# Designing a minibinder against Clostridium shikimate kinase

The target is shikimate kinase from Clostridium.

Target sequence: MDKVALIGMPGCGKSTIGKLLESKLSISLIDLDDYITKMEGKSIDELFSKGEDNFRNSESRALREVASLNGSIIVSTGGGIVKNTKNVSVLRENFLVVFIDRPVDNIYEDIDTDSRPLLKNNKDALINLYNERYELYKGACHIHIKNLSHIDKVVDDIIDEIKSYRP

Starting binder sequence: MKFKKYTKEEKYIVLAGIAKFIAKGSGLDFDMLFQLFKPIVNAMTDEELNEFYELYKKPDGEEELDKFLLKILEKYKQ

Computed backbone of the complex, before any changes:
């Protein structure tokens, strides 16, 4: 397999893990949101300001373009990519999909709530968003990795799973 | 005092502004924040939407905007 996709909640470690994988495997990392902004010439907030479907259509087109690139890549995806079942199909057909599962309580602990009271008062809403998406991530992935330990061990476990993966 | 009436499309602009403002300081992803605040923005009055807009335009209004959004969240708590 020459393409890997990282899925999971915001704060699960996708960006950091993606960079470490890029370095250790010598495979280029693509941030899909960055790809979307370059493709559209617009920021993520600009795309959403015309309606969520406007962003989701751009997200789906970007995923298909990245899936068609030549060579080995790692793509880091936005947390909502799994909301569209057609994206899940593209992911599973073209990528080895790695779900980085970080418990929502651990994600919440990393948020600096002392400077952002809005986020402190919204823990239940974050948990609800996680619960809505958890089964979607599980259903989309080929490899399910729990991010509970040192980042280097998590990355090594992902590499071992990628190298041993049998379709 | 005249109050602007907000269309559905203008509410999306306000919603994107709220999500962008919060994402900048938090490390949370814009999409997640957009989903979180969507029902709240849909419930906000035209006066509240206009107040967000006026505070968002102010070059040094971030602290006022945080306080405003806290009031909105407590009012529409669900």
């Amino acid at each position: 397999m020459d393409k890997v996709a990282l899925i999971g909640m915001p704060g699960c470690g996708k960006s950091t893990i993606g960079k470490l994988l890029e370095s250790k495997l010598s495979i280029s990392l693509i941030d899909l949101d960055d790809y979307i902004t370059k493709m559209e010439g617009k920021s993520i907030d600009e795309l959403f300001s015309k309606g969520e479907d406007n962003f989701r259509n751009s997200e789906s087109r970007a995923l298909r373009e990245v899936a068609s690139l030549n060579g080995s890549i790692i793509v880091s995806t936005g947390g909502g990519i799994v909301k569209n079942t057609k994206n899940v199909s593209v992911l599973r057909e073209n990528f080895l999909v790695v779900f980085i599962d970080r418990p929502v309580d651990n994600i919440y602990e990393d948020i600096d709530t002392d400077s952002r009271p809005l986020l402190k008062n919204n823990k239940d809403a974050l948990i609800n968003l996680y619960n809505e998406r958890y089964e979607l991530y599980k259903g989309a992935c080929h490899i399910h990795i729990k991010n509970l330990s040192h980042i280097d061990k998590v990355v090594d476990d992902i590499i071992d799973e990628i190298k041993s993966y049998r379709p | 005092m005249k109050f602007k009436k907000y269309t559905k499309e203008e509410k999306y602009i306000v919603l994107a502004g709220i999500a962008k403002f919060i994402a900048k300081g938090s490390g949370l992803d814009f999409d997640m924040l957009f989903q979180l605040f969507k029902p709240i923005v849909n419930a906000m009055t035209d006066e509240e939407l206009n107040e967000f807009y006026e505070l968002y335009k102010k070059p040094d209004g971030e602290e006022e905007l945080d306080k405003f959004l806290l009031k909105i969240l407590e009012k529409y708590k669900q």

None of these binders has been made or tested, so every structure and outcome described here is a prediction.

## Trial 1

What does A16H + F21Q + I22E + L73Y, spread over the binder's helices 1 and 4, do to the starting design?

Result: It scores about level, and the starting design remains the running best. His16 adds a hydrogen bond to the backbone of target Asp45, and Tyr73 forms hydrogen bonds with target Leu118 and Asn122. Gln21, like the phenylalanine, only grazes target Arg116. Glu22 forms a salt bridge with Arg116 but gives up the isoleucine's backbone hydrogen bond there and its contact with target Leu119. Gains and losses may cancel.

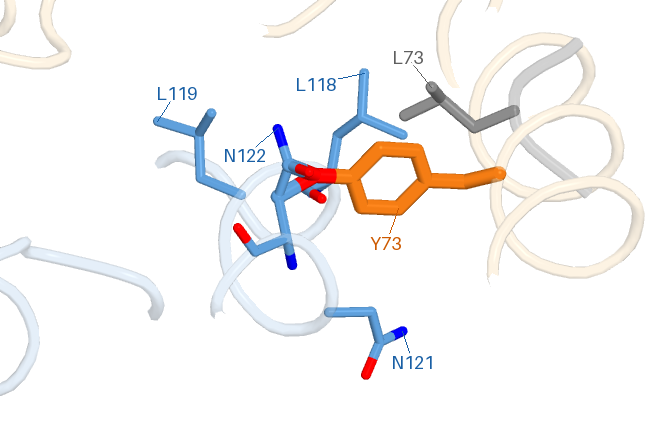
L73Y beside target Leu118, Leu119, Asn121 and Asn122, with the old side chain gray, the new one orange and target residues blue. Throughout, dashed lines are the polar contacts of just the one model drawn; the text follows the consensus of the predictions, so the two can differ.

## Trial 2

How does F30E, in helix 2, affect the design?

Result: The modelled interaction gets weaker. Phe30 rests against target Ile44, Asp45 and Phe48, whereas the glutamate variant cannot be placed reliably. A negative charge probably suits neither the hydrophobic side chains nor the acidic Asp45.

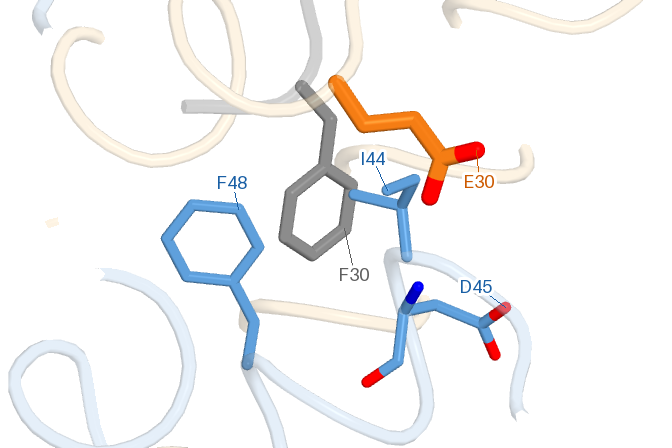
F30E with target Ile44, Asp45 and Phe48.

## Trial 3

What happens with I22V + F30E + D31E + Q35E?

Result: The variant scores far below the running best. Its pose is uncertain, so only the old contacts can guide us. Besides Phe30's contacts, these substitutions put at risk Ile22's packing with target Leu118 and Leu119, Asp31's salt bridge to target Arg56, and Gln35's hydrogen bond to target Glu52. Added negative charge near Glu52 may deepen the loss already seen with F30E.

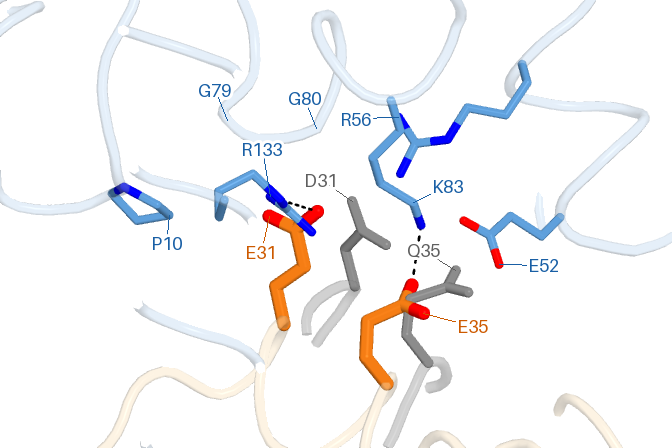
D31E + Q35E amid target residues including Glu52, Arg56, Lys83 and Arg133.

## Trial 4

What follows from K20Y in helix 1?

Result: Predicted binding weakens. Lys20 lies against target Asp45 and forms a salt bridge with it. Tyrosine keeps the contact but lacks the charge, which suggests that the ion pair matters.

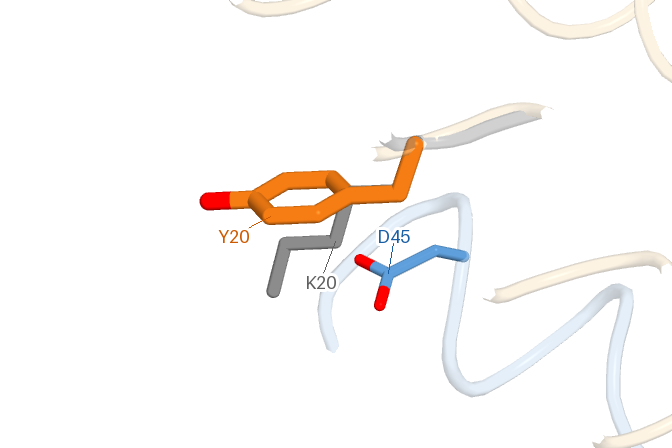
K20Y next to target Asp45.

## Trial 5

How does the binder fare with F34T in helix 2?

Result: It scores below the running best. Thr34 still touches target Phe48, as Phe34 does, but binder Asp31 loses contact with that ring. Binder Tyr12 and Leu15 now reach Phe48, yet they apparently cannot replace a broad aromatic face.

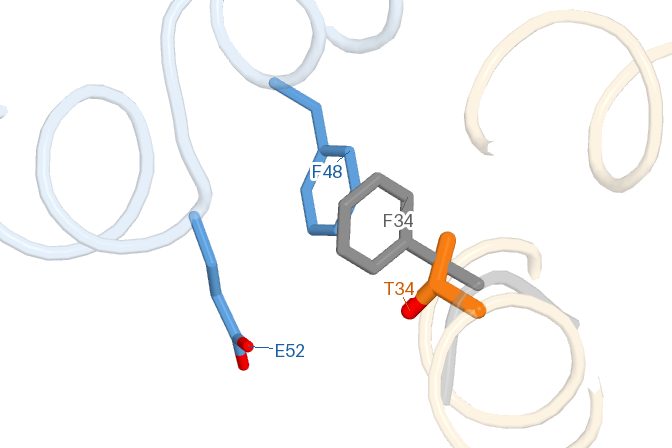
F34T with target Phe48 and Glu52.

## Trial 6

And what about F34S at the same position?

Result: The modelled interaction is weaker than the running best's. Ser34 also reaches target Phe48, and binder Asp31 again loses it. Small polar side chains probably cover too little of this hydrophobic ring.

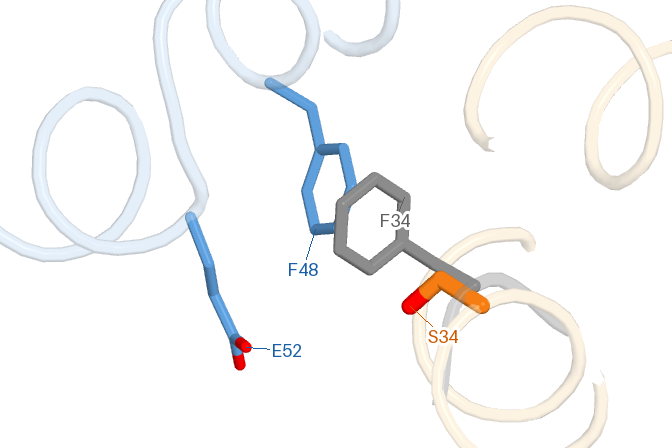
F34S with target Phe48 and Glu52.

## Trial 7

What is the effect of L73K in helix 4?

Result: The design scores about the same, and the substitution is not kept. Leu73's nonpolar contact with target Leu118 gives way to hydrogen bonds with target Asn122 and the backbone of Leu118 and Lys120. It looks like an even trade, perhaps because these polar groups could equally bond to water.

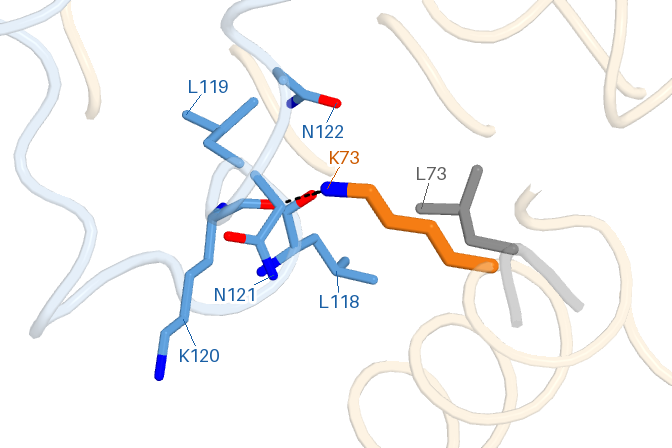
L73K beside the target stretch from Leu118 to Asn122.

## Trial 8

What does Y12T do in helix 1?

Result: It scores above the starting design and becomes the running best. Tyr12 lies against target Gly51, while the smaller threonine meets target Ser49. Elsewhere, binder Phe21 settles against target Arg116, and binder Ile22 loses its backbone hydrogen bond to that residue. Less bulk may let the helix sit more comfortably, though the contacts give no clear explanation.

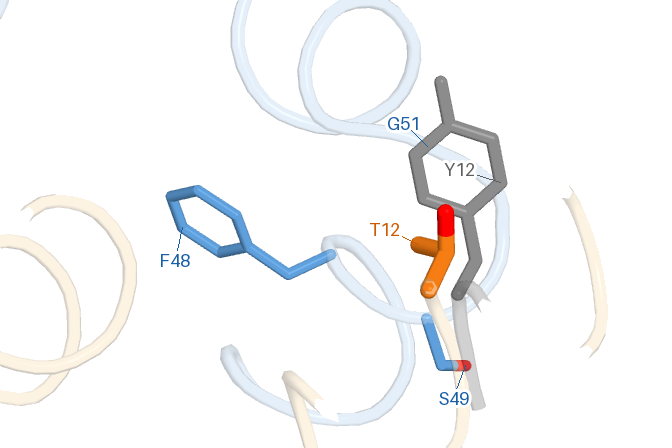
Y12T near target Phe48, Ser49 and Gly51.

## Trial 9

With Thr12 in place, how does L69Y in helix 4 compare?

Result: The modelled interaction gets weaker. Leu69 only brushes target Leu118, and tyrosine makes no lasting target contact. Target Arg116, however, loses both its contact with binder Phe21 and its salt bridge with binder Asp66. The larger ring may disturb how the binder's helices present those residues.

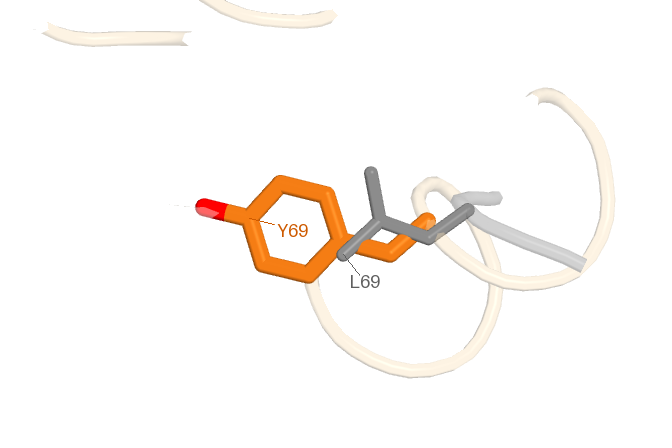
L69Y, with the old binder laid onto the new pose and no target residue close enough to draw.

## Trial 10

What comes of F21L + F30Y + F34V + Q35W, across helices 1 and 2?

Result: This design scores far below the running best and has no dependable pose. All four original residues work at the interface: Phe21 meets target Arg116, Phe30 and Phe34 share target Phe48, and Gln35 hydrogen-bonds to target Glu52 while touching target Leu129. Shrinking residue 34 probably contributes, given trials 5 and 6, but the individual effects cannot be separated.

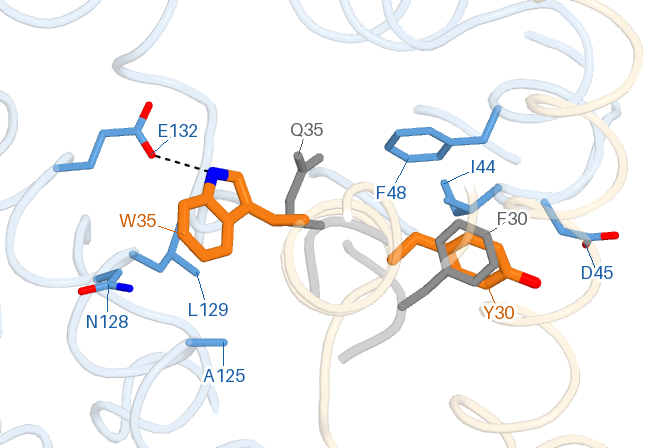
Q35W + F30Y with target residues including Ile44, Asp45, Phe48 and Leu129.

## Trial 11

Where does L33A + D66N + L73Y + E74K, in helices 2 and 4, leave the design?

Result: The modelled interaction gets stronger, and all four substitutions enter the running best. Asn66 gives up the aspartate's salt bridge to target Arg116, instead bonding to the backbone of target Ser115 and touching target Pro117. Binder Glu62 takes over the salt bridge. Tyr73 moves from target Leu118 to Asn121 and Asn122, hydrogen-bonding with both, and binder Ser26 gains a backbone-to-backbone bond with target Asp112.

Ala33 loses the leucine's faint contact with target Leu119, while Lys74, like the glutamate, merely skims Asn121. The richer hydrogen bonding may explain the gain, but this trial cannot credit any one substitution.

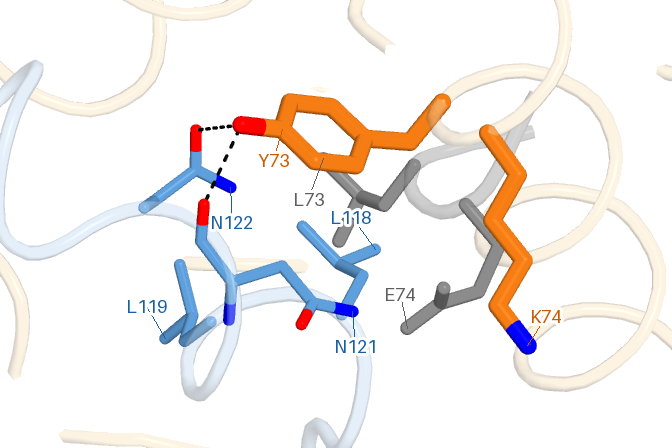
L73Y + E74K beside target Leu118, Leu119, Asn121 and Asn122.

## Trial 12

What if Y73L alone restores the original leucine?

Result: The variant scores below the running best. Leucine touches target Leu118, Asn121 and Asn122 but cannot make the tyrosine's hydrogen bonds. Binder Ser26 and Asn66 also lose their bonds to the target backbone, and binder Phe21 leaves target Arg116. Tyr73 therefore helps in this setting, perhaps by steadying the surrounding contacts, although the combination containing it in trial 1 brought no gain.

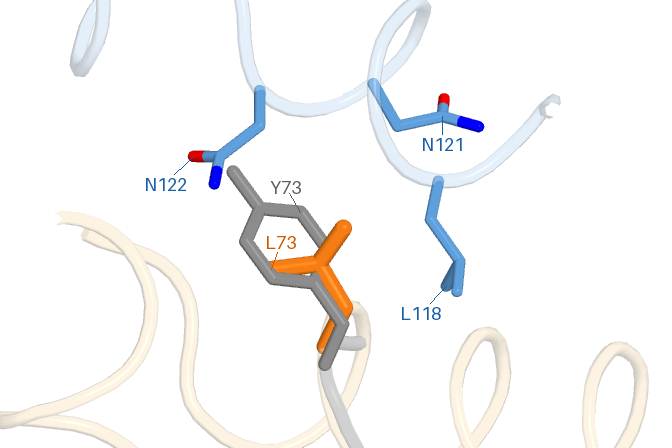
Y73L with target Leu118, Asn121 and Asn122.

## Trial 13

How does the design respond to L70M in helix 4?

Result: Predicted binding is essentially unchanged, so Leu70 stays. Methionine keeps the contact with target Leu118 and adds target Pro117. Either hydrophobic side chain seems adequate here.

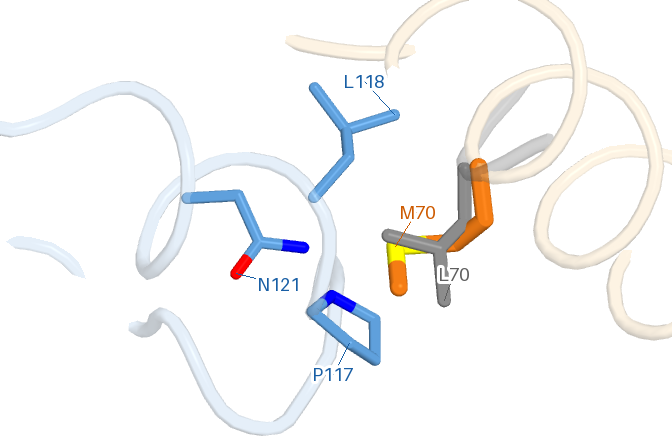
L70M near target Pro117, Leu118 and Asn121.

## Trial 14

What does F34W do in helix 2?

Result: The modelled interaction gets stronger, and this design becomes the running best. Tryptophan retains the phenylalanine's contact with target Phe48 and extends to target Glu52, forming a hydrogen bond. An indole offers both a wide aromatic face and an NH donor, which plausibly suits this pair of neighbours. It also fits the losses with the small threonine and serine.

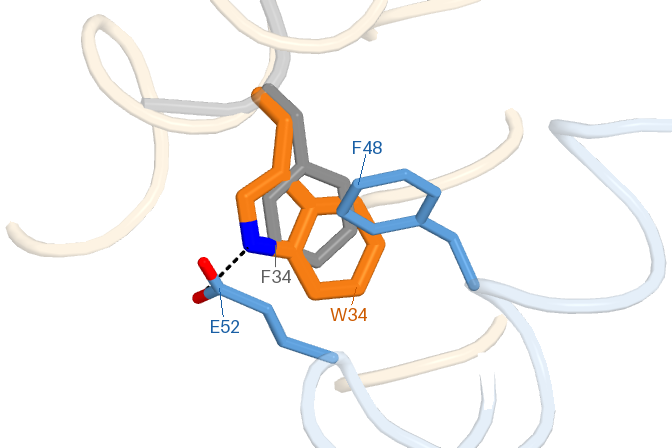
F34W with target Phe48 and Glu52.

## Trial 15

How does F30M + W34Y + E62D + L70M, in helices 2 and 4, compare?

Result: It scores below the running best. Met30 keeps target Asp45 and Phe48 and adds Ile44. Tyr34 still meets Phe48, but its hydrogen bond goes to the backbone of target Glu52. The shorter Asp62 loses the salt bridge to target Arg116, and Met70 again adds target Pro117. Since L70M alone made little difference in trial 13, the other three are likelier causes.

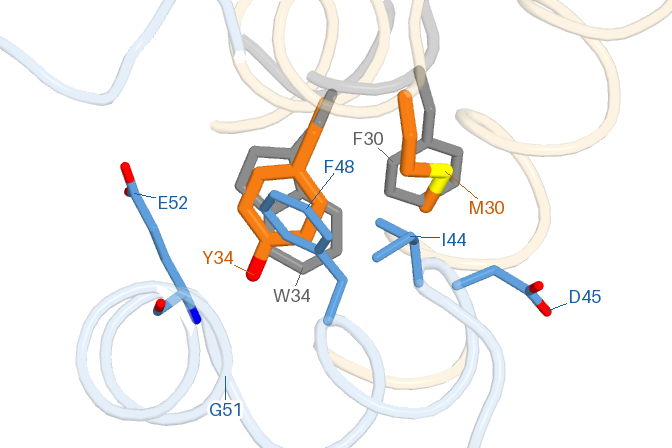
F30M + W34Y with target Ile44, Asp45, Phe48, Gly51 and Glu52.

## Trial 16

What is the outcome of A33N in helix 2?

Result: The modelled interaction gets much weaker. Ala33 has no persistent target contact, and asparagine only grazes target Leu119. Binder Ser26 loses its backbone bond with target Asp112, and binder Leu69 loses target Leu118. These changes hardly explain so large a drop. Because both leucine and alanine are tolerated, a polar amide may be ill suited to the local packing.

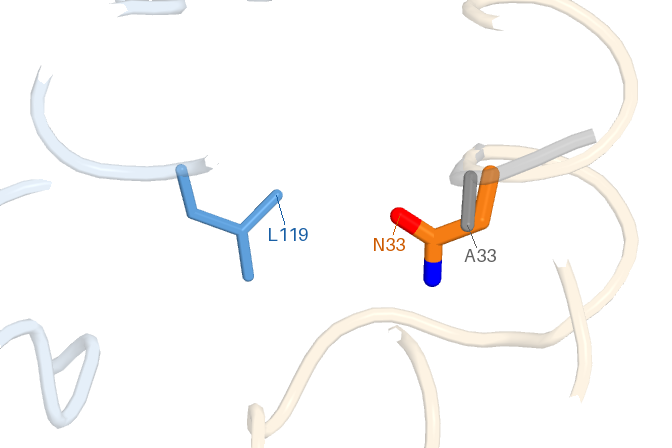
A33N near target Leu119.

## Trial 17

What happens with F21V in helix 1?

Result: The design scores below the running best. Phe21 lies against target Arg116 and makes a backbone hydrogen bond to it, whereas valine holds no regular target contact. Binder Gly25 and Ser26 also lose their hydrogen bonds to target Ser115 and Asp112. The aromatic ring, a good partner for arginine, may help hold this whole target loop.

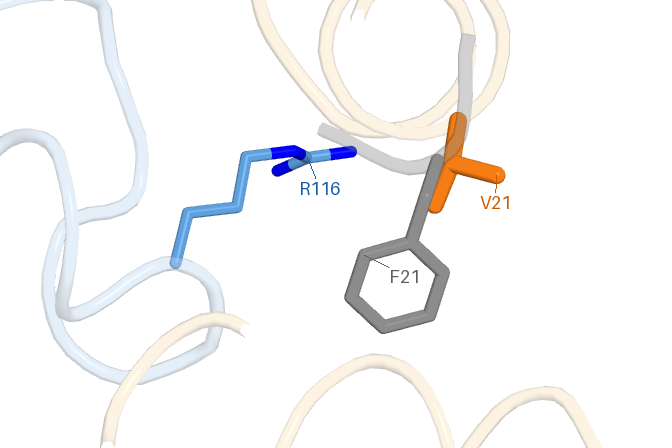
F21V next to target Arg116.

## Trial 18

What does F3Y do, in the loop near the binder's N-terminus?

Result: It scores on a par with the running best, and Phe3 stays. Neither ring makes sustained contact with the target, so the added hydroxyl presumably has little to act on.

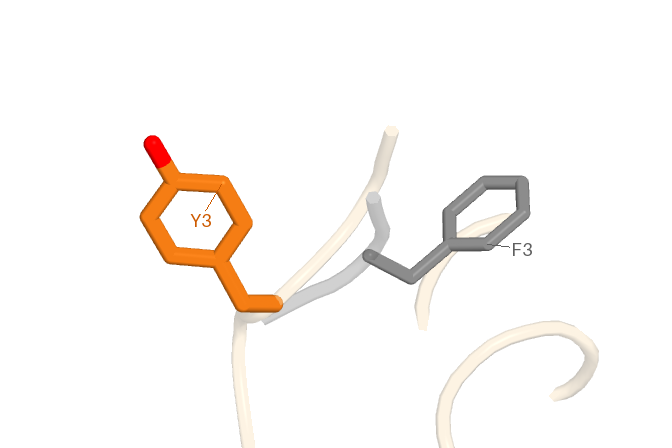
F3Y, with the old binder laid onto the new pose and no target residue near enough to draw.

## What this target wants from a binder

The overall best is the design from trial 14, carrying Y12T + L33A + F34W + D66N + L73Y + E74K. It scores far above the starting design, and its interface is predicted with confidence.

Final binder sequence: MKFKKYTKEEKTIVLAGIAKFIAKGSGLDFDMAWQLFKPIVNAMTDEELNEFYELYKKPDGEEELNKFLLKIYKKYKQ

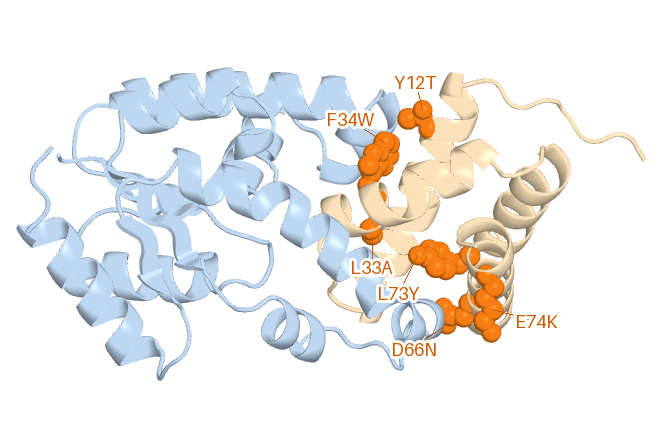
The whole final complex, with the target pale blue, the binder pale orange and side chains that differ from the start as orange spheres.

Around target Phe48, the predictions favor large aromatics: binder Phe30, and Trp34, which also hydrogen-bonds to target Glu52. Nearby, they favor a positive Lys20 opposite target Asp45 and threonine over tyrosine at binder position 12. Binder Asp31 forms salt bridges with target Arg56 and Arg133, and binder Lys38 with Glu52, though neither was varied alone.

Along the target stretch from Asp112 to Asn122, the predictions favor binder Phe21 against Arg116 and Tyr73 bonding to Asn122. Binder Glu62 supplies a salt bridge to Arg116, while binder Gly25, Ser26 and Asn66 add hydrogen bonds involving backbone atoms. Hydrophobic binder residues Ile22, Phe37, Leu69 and Leu70 cover target Leu118, with methionine an even alternative at position 70.

In the binder, the predictions argue against glutamate at position 30, small polar residues at 34, valine at 21, tyrosine at 20 or 69, and especially asparagine at 33. Positions 33 and 69 show that even a residue with little target contact needs a suitable side chain.